# Fitting a helical minibinder to PqqD

A surface that mixes charged side chains, exposed backbone and nonpolar patches poses a chemical problem: wherever a binder displaces water, it must offer an interaction worth the exchange. Here that surface belongs to PqqD, the pyrroloquinoline quinone biosynthesis peptide chaperone from Roseobacteraceae.

Target sequence: MSADGQPQRLIVTGDMALALPRHVQLRYNKPREMWLLLAPERVLTPDPIAVVVLEKCDGAKSLHDIAVELSETYAAPVERIEADVIDMMQDLADKGFLTRTEAP

Starting binder sequence: SLKKEIKKLLKELKKAHEEISKGIKGGKGSVEELEKDKNILKNYLKEINKLKKELKDDDDEDANSDIEILEIMVQNFQNYIEDKIAALQ

Computed backbone of the complex, before any changes:
């Protein structure tokens, strides 16, 4: 925490490995047939692409590596996918749903 | 009704969350204060467990799912507070 009690904004880059903090869970809700992103104060319904990316966010893979995997699946340029992944993850990080893991 | 009780509990939890979060944002995060906040959430878990027992005899999937989501959200908030306490020690 900074001296004024406000956390520093995490700026997401492709070389980062991200994970859900332990106070956030991604969970499939079977009765409603949708994915839920559960935080202490709110429930989000992430879009299908965000779910695919978040399932790969294991704290070890970088966002670049995730983009490479997705480019193979969707036959799309890695650079375009990586930009979209970074934008998507930046939005979630701004809402407090992601944490950066320390590099080894 | 059980649906009304779940809705009432959700409103109370939103209020408690807002008050606790304001205190943490305002820099009033002593271990003693955070332990009190954890106890507030522990009492909500007791109420959630009571409702879960009442729902056992009911096959309303939506109500069972809603109370489970509430339980997870309270547990997540406890984890958040525990991490804040650990950071102070």
């Amino acid at each position: 925490m900074s001296a004024d009690g406000q956390p520093q904004r995490l700026i997401v880059t492709g070389d980062m490995a991200l994970a859900l903090p332990r106070h956030v869970q991604l969970r499939y809700n079977k009765p409603r047939e949708m994915w839920l992103l559960l935080a202490p104060e709110r429930v989000l319904t992430p879009d299908p692409i965000a779910v695919v990316v978040l399932e790969k966010c294991d704290g070890a893979k970088s966002l670049h590596d995730i983009a490479v995997e997705l480019s193979e699946t969707y036959a799309a340029p890695v650079e375009r996918i990586e930009a979209d992944v970074i934008d998507m993850m930046q939005d979630l990080a701004d809402k407090g749903f992601l944490t950066r893991t320390e590099a080894p | 009704s059980l649906k009304k009780e779940i809705k009432k509990l959700l409103k109370e939890l939103k209020k408690a969350h807002e008050e606790i979060s304001k205190g943490i944002k305002g820099g009033k995060g002593s271990v003693e204060e955070l332990e009190k906040d954890k106890n507030i959430l522990k009492n909500y878990l007791k109420e959630i467990n009571k409702l879960k027992k009442e729902l056992k005899d009911d096959d309303d999937e939506d109500a069972n799912s809603d109370i489970e989501i509430l339980e997870i959200m309270v547990q997540n908030f406890q984890n958040y507070i525990e991490d804040k306490i650990a950071a102070l020690q």

The 89-residue binder lays its third helix across the target's strands and loops, with support from its first helix. All structures and binding outcomes here are computational estimates, and none has been measured. Each step makes one replacement in the incumbent, the best design so far.

## Step 1: Y80R

Binder Tyr80, on the third helix, rests against target His23. Under Y80R, predicted affinity goes down, and the starting design remains the incumbent. The variant cannot be placed reliably, but arginine plausibly covers the histidine less well than an aromatic ring.

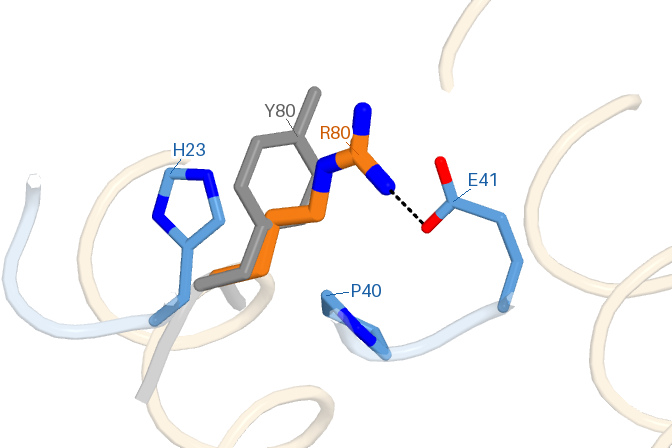
Y80R is shown with the old side chain in gray, the new one in orange, and target His23, Pro40 and Glu41 in blue. These views use one predicted model apiece and draw its polar contacts as dashes; only those that persist from model to model count as bonds in the text.

## Step 2: E82W

Binder Glu82 forms a salt bridge with target Arg22. With E82W, the binder is expected to hold the target less firmly, so glutamate stays. No dependable structure emerges, though loss of the charge pair is a likely cause.

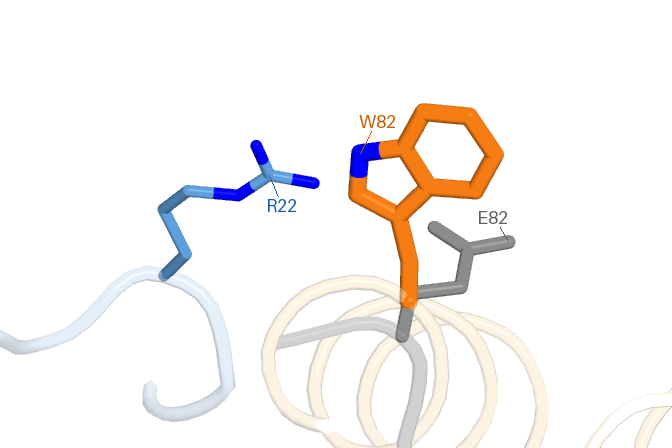
E82W is shown beside target Arg22.

## Step 3: D62F

Binder Asp62, early in the third helix, only grazes target Pro31 and Arg32. For D62F, the prediction is greatly enhanced binding, and this variant becomes the incumbent. Phe62 packs against both residues, although binder His17 leaves target Pro40. The ring probably covers proline and arginine carbons that the short aspartate left exposed.

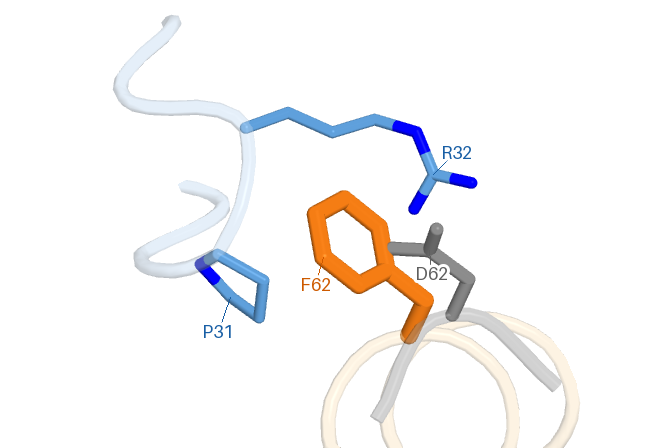
D62F is shown beside target Pro31 and Arg32.

## Step 4: N79W

Binder Asn79 lies against target Arg22, hydrogen bonding to its backbone and side chain. N79W leaves the modelled grip about as it was and is not kept. Trp79 contacts target Arg22 and His23 without those bonds, and binder His17 loses a hydrogen bond to target Glu41. Added packing may offset these losses.

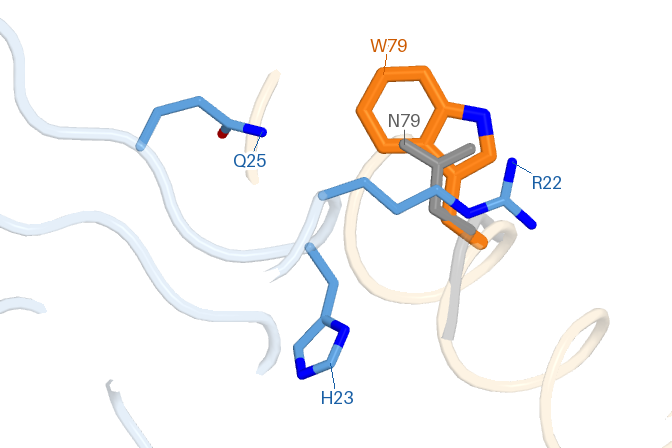
N79W is shown with target Arg22, His23 and Gln25.

## Step 5: F62E

Binder Phe62 covers target Pro31 and Arg32. The calculation places F62E below the incumbent, so phenylalanine stays. Glu62 touches only Arg32, while binder His17 regains target Pro40. As with aspartate, a negative charge here seems worth less than covering the proline.

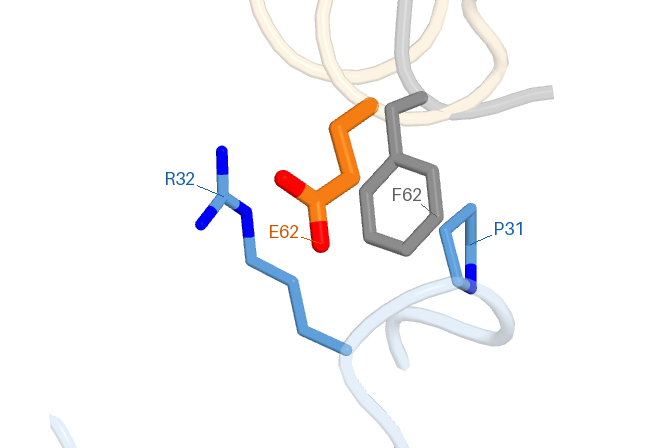
F62E is shown beside target Pro31 and Arg32.

## Step 6: I72T

Binder Ile72 sits against Arg27 and Leu38 on the target's strands. Under I72T, predicted affinity holds roughly steady, and the incumbent stands. Thr72 keeps both contacts and hydrogen bonds to Arg27, but binder Glu68 loses its salt bridge to that arginine. The changes may cancel.

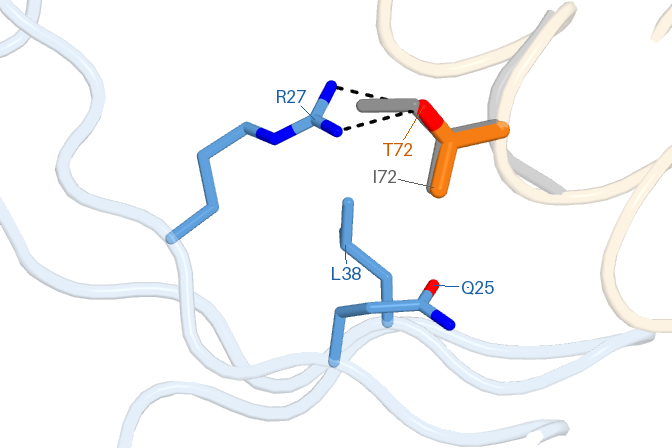
I72T is shown with target Gln25, Arg27 and Leu38.

## Step 7: N76E

Binder Asn76 touches target His23 and Pro40, and hydrogen bonds to target Gln25 and the backbone of His23 and Leu38. With N76E, the binder is predicted to hold far less firmly, and the replacement is dropped. Its placement is uncertain, but burying a charge in this niche is probably costly.

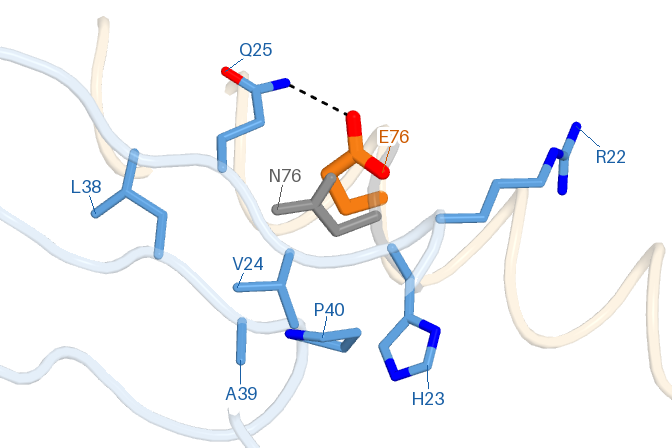
N76E is shown with target His23, Gln25, Leu38 and Pro40.

## Step 8: N76F

Binder Asn76, with the same hydrogen bonds, next gives way to phenylalanine. For N76F, the prediction is sharply reduced binding, leaving the incumbent unchanged. Phe76 meets target His23, Val24 and Gln25 but loses the hydrogen bonds and the contacts with Leu38 and Pro40. The rigid ring may fit too poorly to compensate.

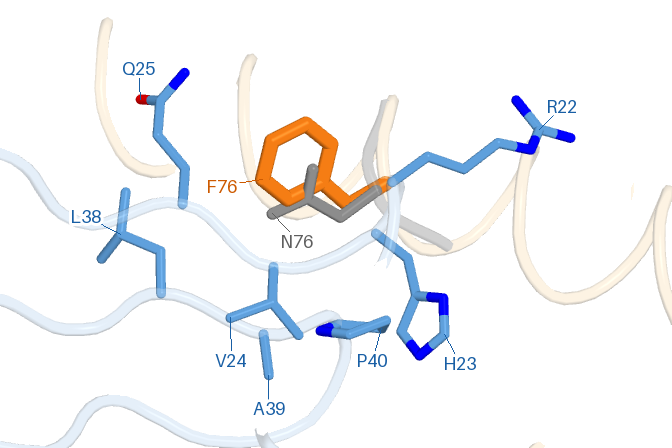
N76F is shown with target His23, Val24, Gln25 and Leu38.

## Step 9: M73F

Binder Met73 lies along target Pro40, Glu41, Arg42 and Val43. When the binder is altered by M73F, its computed grip loosens greatly, so methionine stays. No trustworthy arrangement is found; perhaps a ring cannot follow this surface as a flexible chain can.

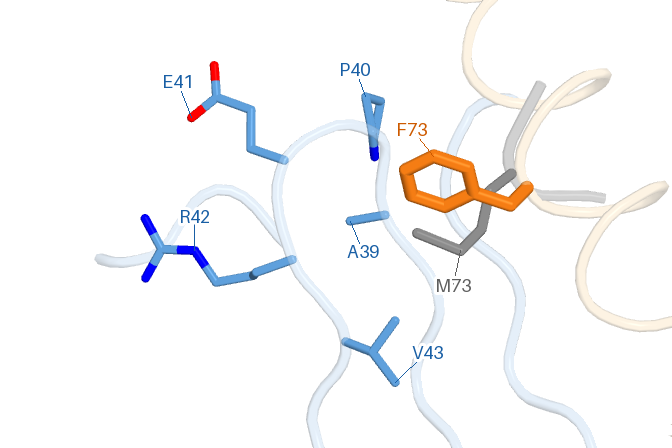
M73F is shown with target residues Ala39 through Val43.

## Step 10: M73Y

Tyrosine now replaces binder Met73 against that same stretch of the target. The calculation puts M73Y far below the incumbent, and it is set aside. The contacts are again uncertain, but the similar results suggest that aromatic bulk is the difficulty, with or without a hydroxyl.

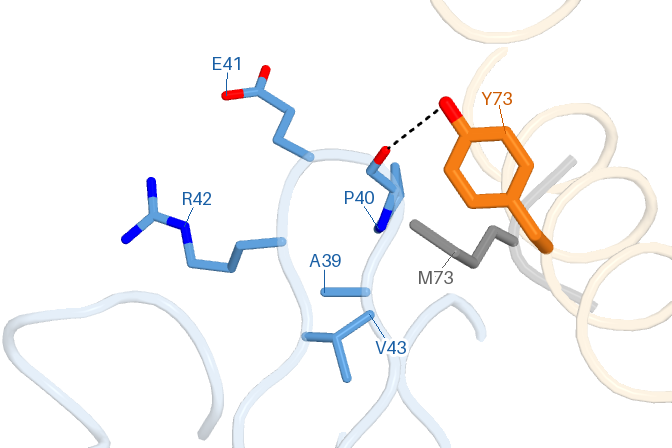
M73Y is shown with target residues Ala39 through Val43.

## Step 11: N76W

Binder Asn76 bridges the target backbone at His23 and Leu38. Under N76W, predicted affinity falls steeply, and the incumbent stands. The model gives no reliable binding geometry. Tryptophan, larger still than phenylalanine, probably overfills the niche.

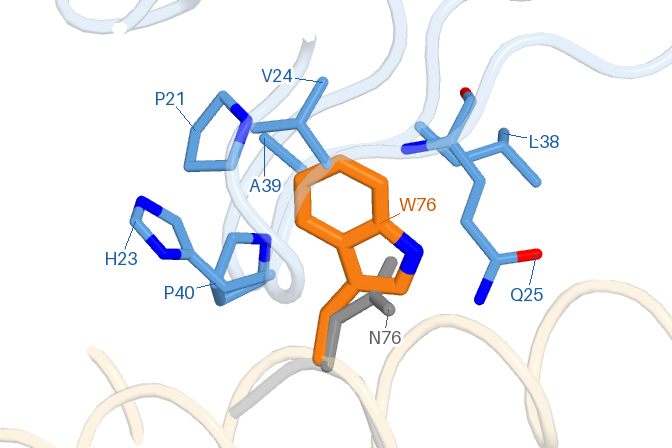
N76W, laid onto the earlier design's pose, is shown with target His23, Gln25, Leu38 and Pro40.

## Step 12: E82G

Binder Glu82 pairs with target Arg22. With E82G, the binder is expected to hold less firmly, so glutamate is retained. Gly82 makes no lasting target contact. Glycine may also weaken the helix, but the missing charge would explain both this result and that of tryptophan.

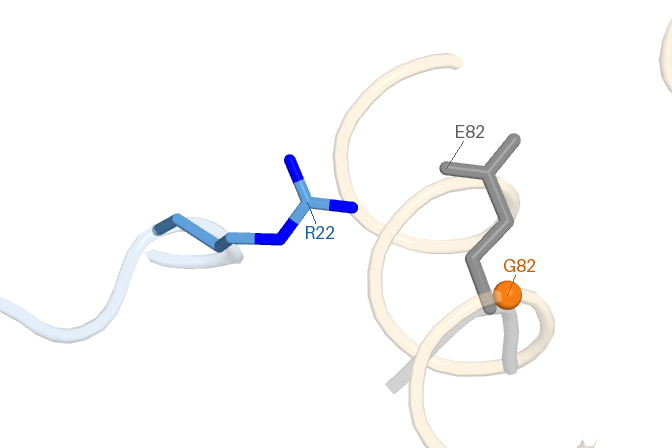
E82G is shown beside target Arg22.

## Step 13: N76L

Leucine replaces binder Asn76, which hydrogen bonds to target Gln25 and nearby backbone. For N76L, the prediction is greatly enhanced binding, and it joins D62F in the incumbent. Leu76 nestles against target His23, Val24, Gln25, Leu38 and Ala39, while binder His17 regains target Pro40. Leucine resembles asparagine in shape, so it probably fits where rings do not, burying enough nonpolar surface to outweigh the lost hydrogen bonds.

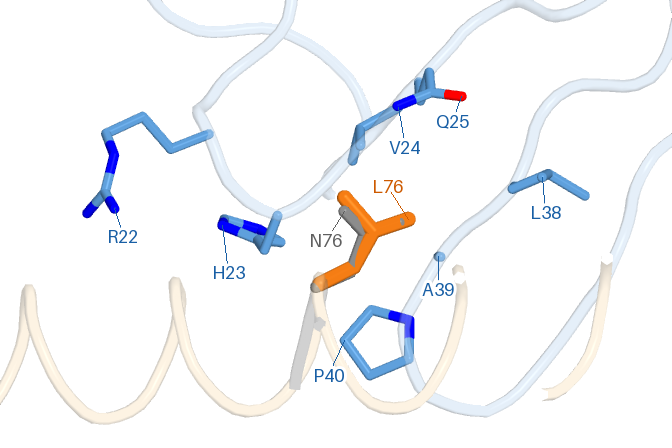
N76L is shown with target His23, Val24, Gln25, Leu38 and Ala39.

## Step 14: L13V

Binder Leu13, on the first helix, just brushes target Pro40. L13V tightens the modelled grip and is carried forward. Val13 has no persistent target contact, but binder His17 gains a hydrogen bond to the Pro40 backbone. Binder His17 and Met73 stop packing against target Glu41, and binder Leu76 leaves target Ala39. The smaller residue may let the helices settle differently, though the contacts do not clearly explain the gain.

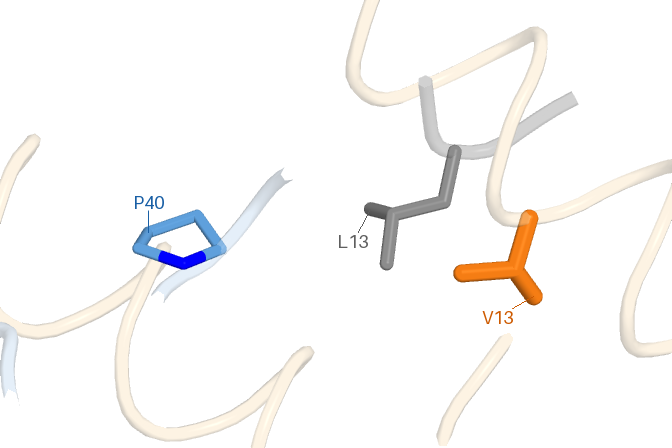
L13V is shown near target Pro40.

## Step 15: E61L

Binder Glu61 leans on target Pro31. The calculation places E61L about level with the incumbent, which is retained. Leu61 touches the same proline, suggesting that the carbons of either side chain suffice.

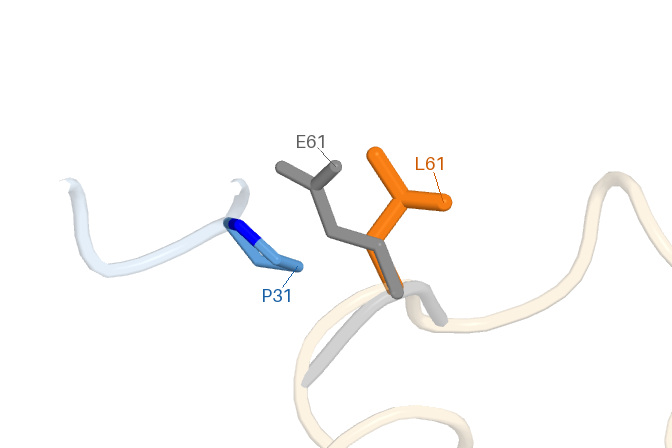
E61L is shown beside target Pro31.

## Step 16: E68Q

Binder Glu68 forms a salt bridge with target Arg27. Under E68Q, predicted affinity is essentially unchanged, and glutamate stays. Gln68 hydrogen bonds to the same arginine, so a neutral polar partner appears adequate.

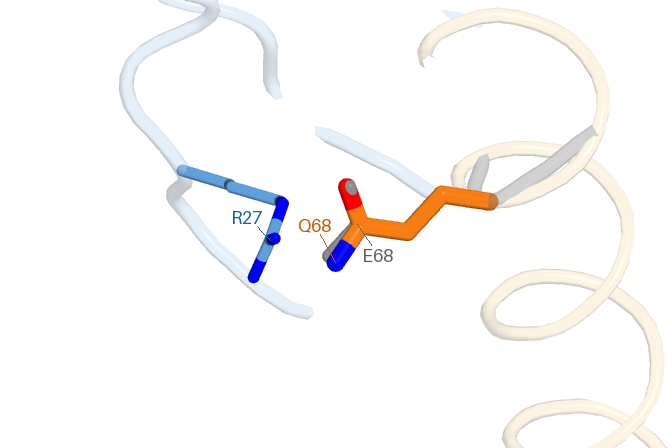
E68Q is shown beside target Arg27.

## Step 17: F77L

Binder Phe77 presses against target Pro40. With F77L, the binder is predicted to hold less firmly, so phenylalanine remains. Leu77 still touches Pro40, leaving the decline unexplained by contacts alone; a flat aromatic face may cover proline better.

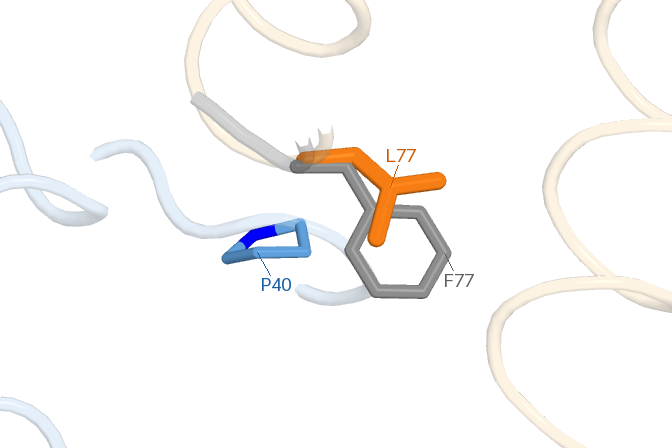
F77L is shown beside target Pro40.

## The design with L13V + D62F + N76L

The best design of the series carries L13V + D62F + N76L. Its interface is modelled with confidence, and its predicted binding is far better than that of the starting binder.

Final binder sequence: SLKKEIKKLLKEVKKAHEEISKGIKGGKGSVEELEKDKNILKNYLKEINKLKKELKDDDDEFANSDIEILEIMVQLFQNYIEDKIAALQ

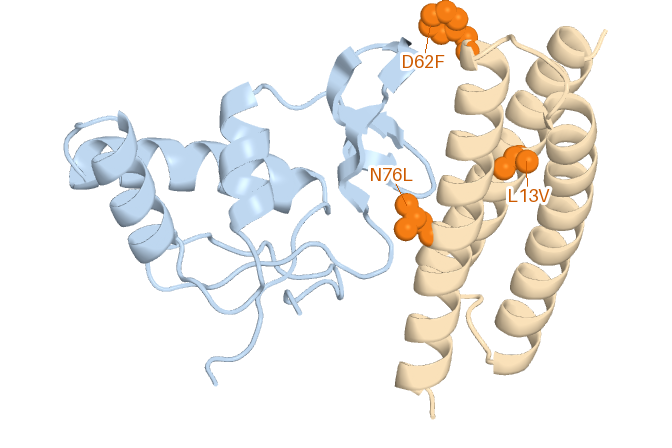
The final complex is shown with the target in pale blue, the binder in pale orange, and the side chains changed by L13V + D62F + N76L as orange spheres.

## What PqqD asks of a binder

The predictions favor nonpolar side chains of well-matched shape along the binder's third helix. Leucine at 76 suits the niche between target His23 and Leu38, and flexible methionine at 73 suits the surface at target Val43. Aromatic rings are favored at 62 over target Pro31 and Arg32, at 77 against target Pro40, and at 80 against target His23. On the first helix, valine is preferred to leucine at 13, probably for indirect reasons.

Among the polar contacts, the predictions favor glutamate at 82, which joins binder Asp83 in pairing with target Arg22. Binder positions 61, 68, 72 and 79 each tolerate the one alternative tried.

The replacements predicted to cost most are aromatic rings at 73 or 76 and glutamate at 76. The models also advise against an acidic residue at 62, arginine at 80, leucine at 77, and giving up the salt bridge at 82.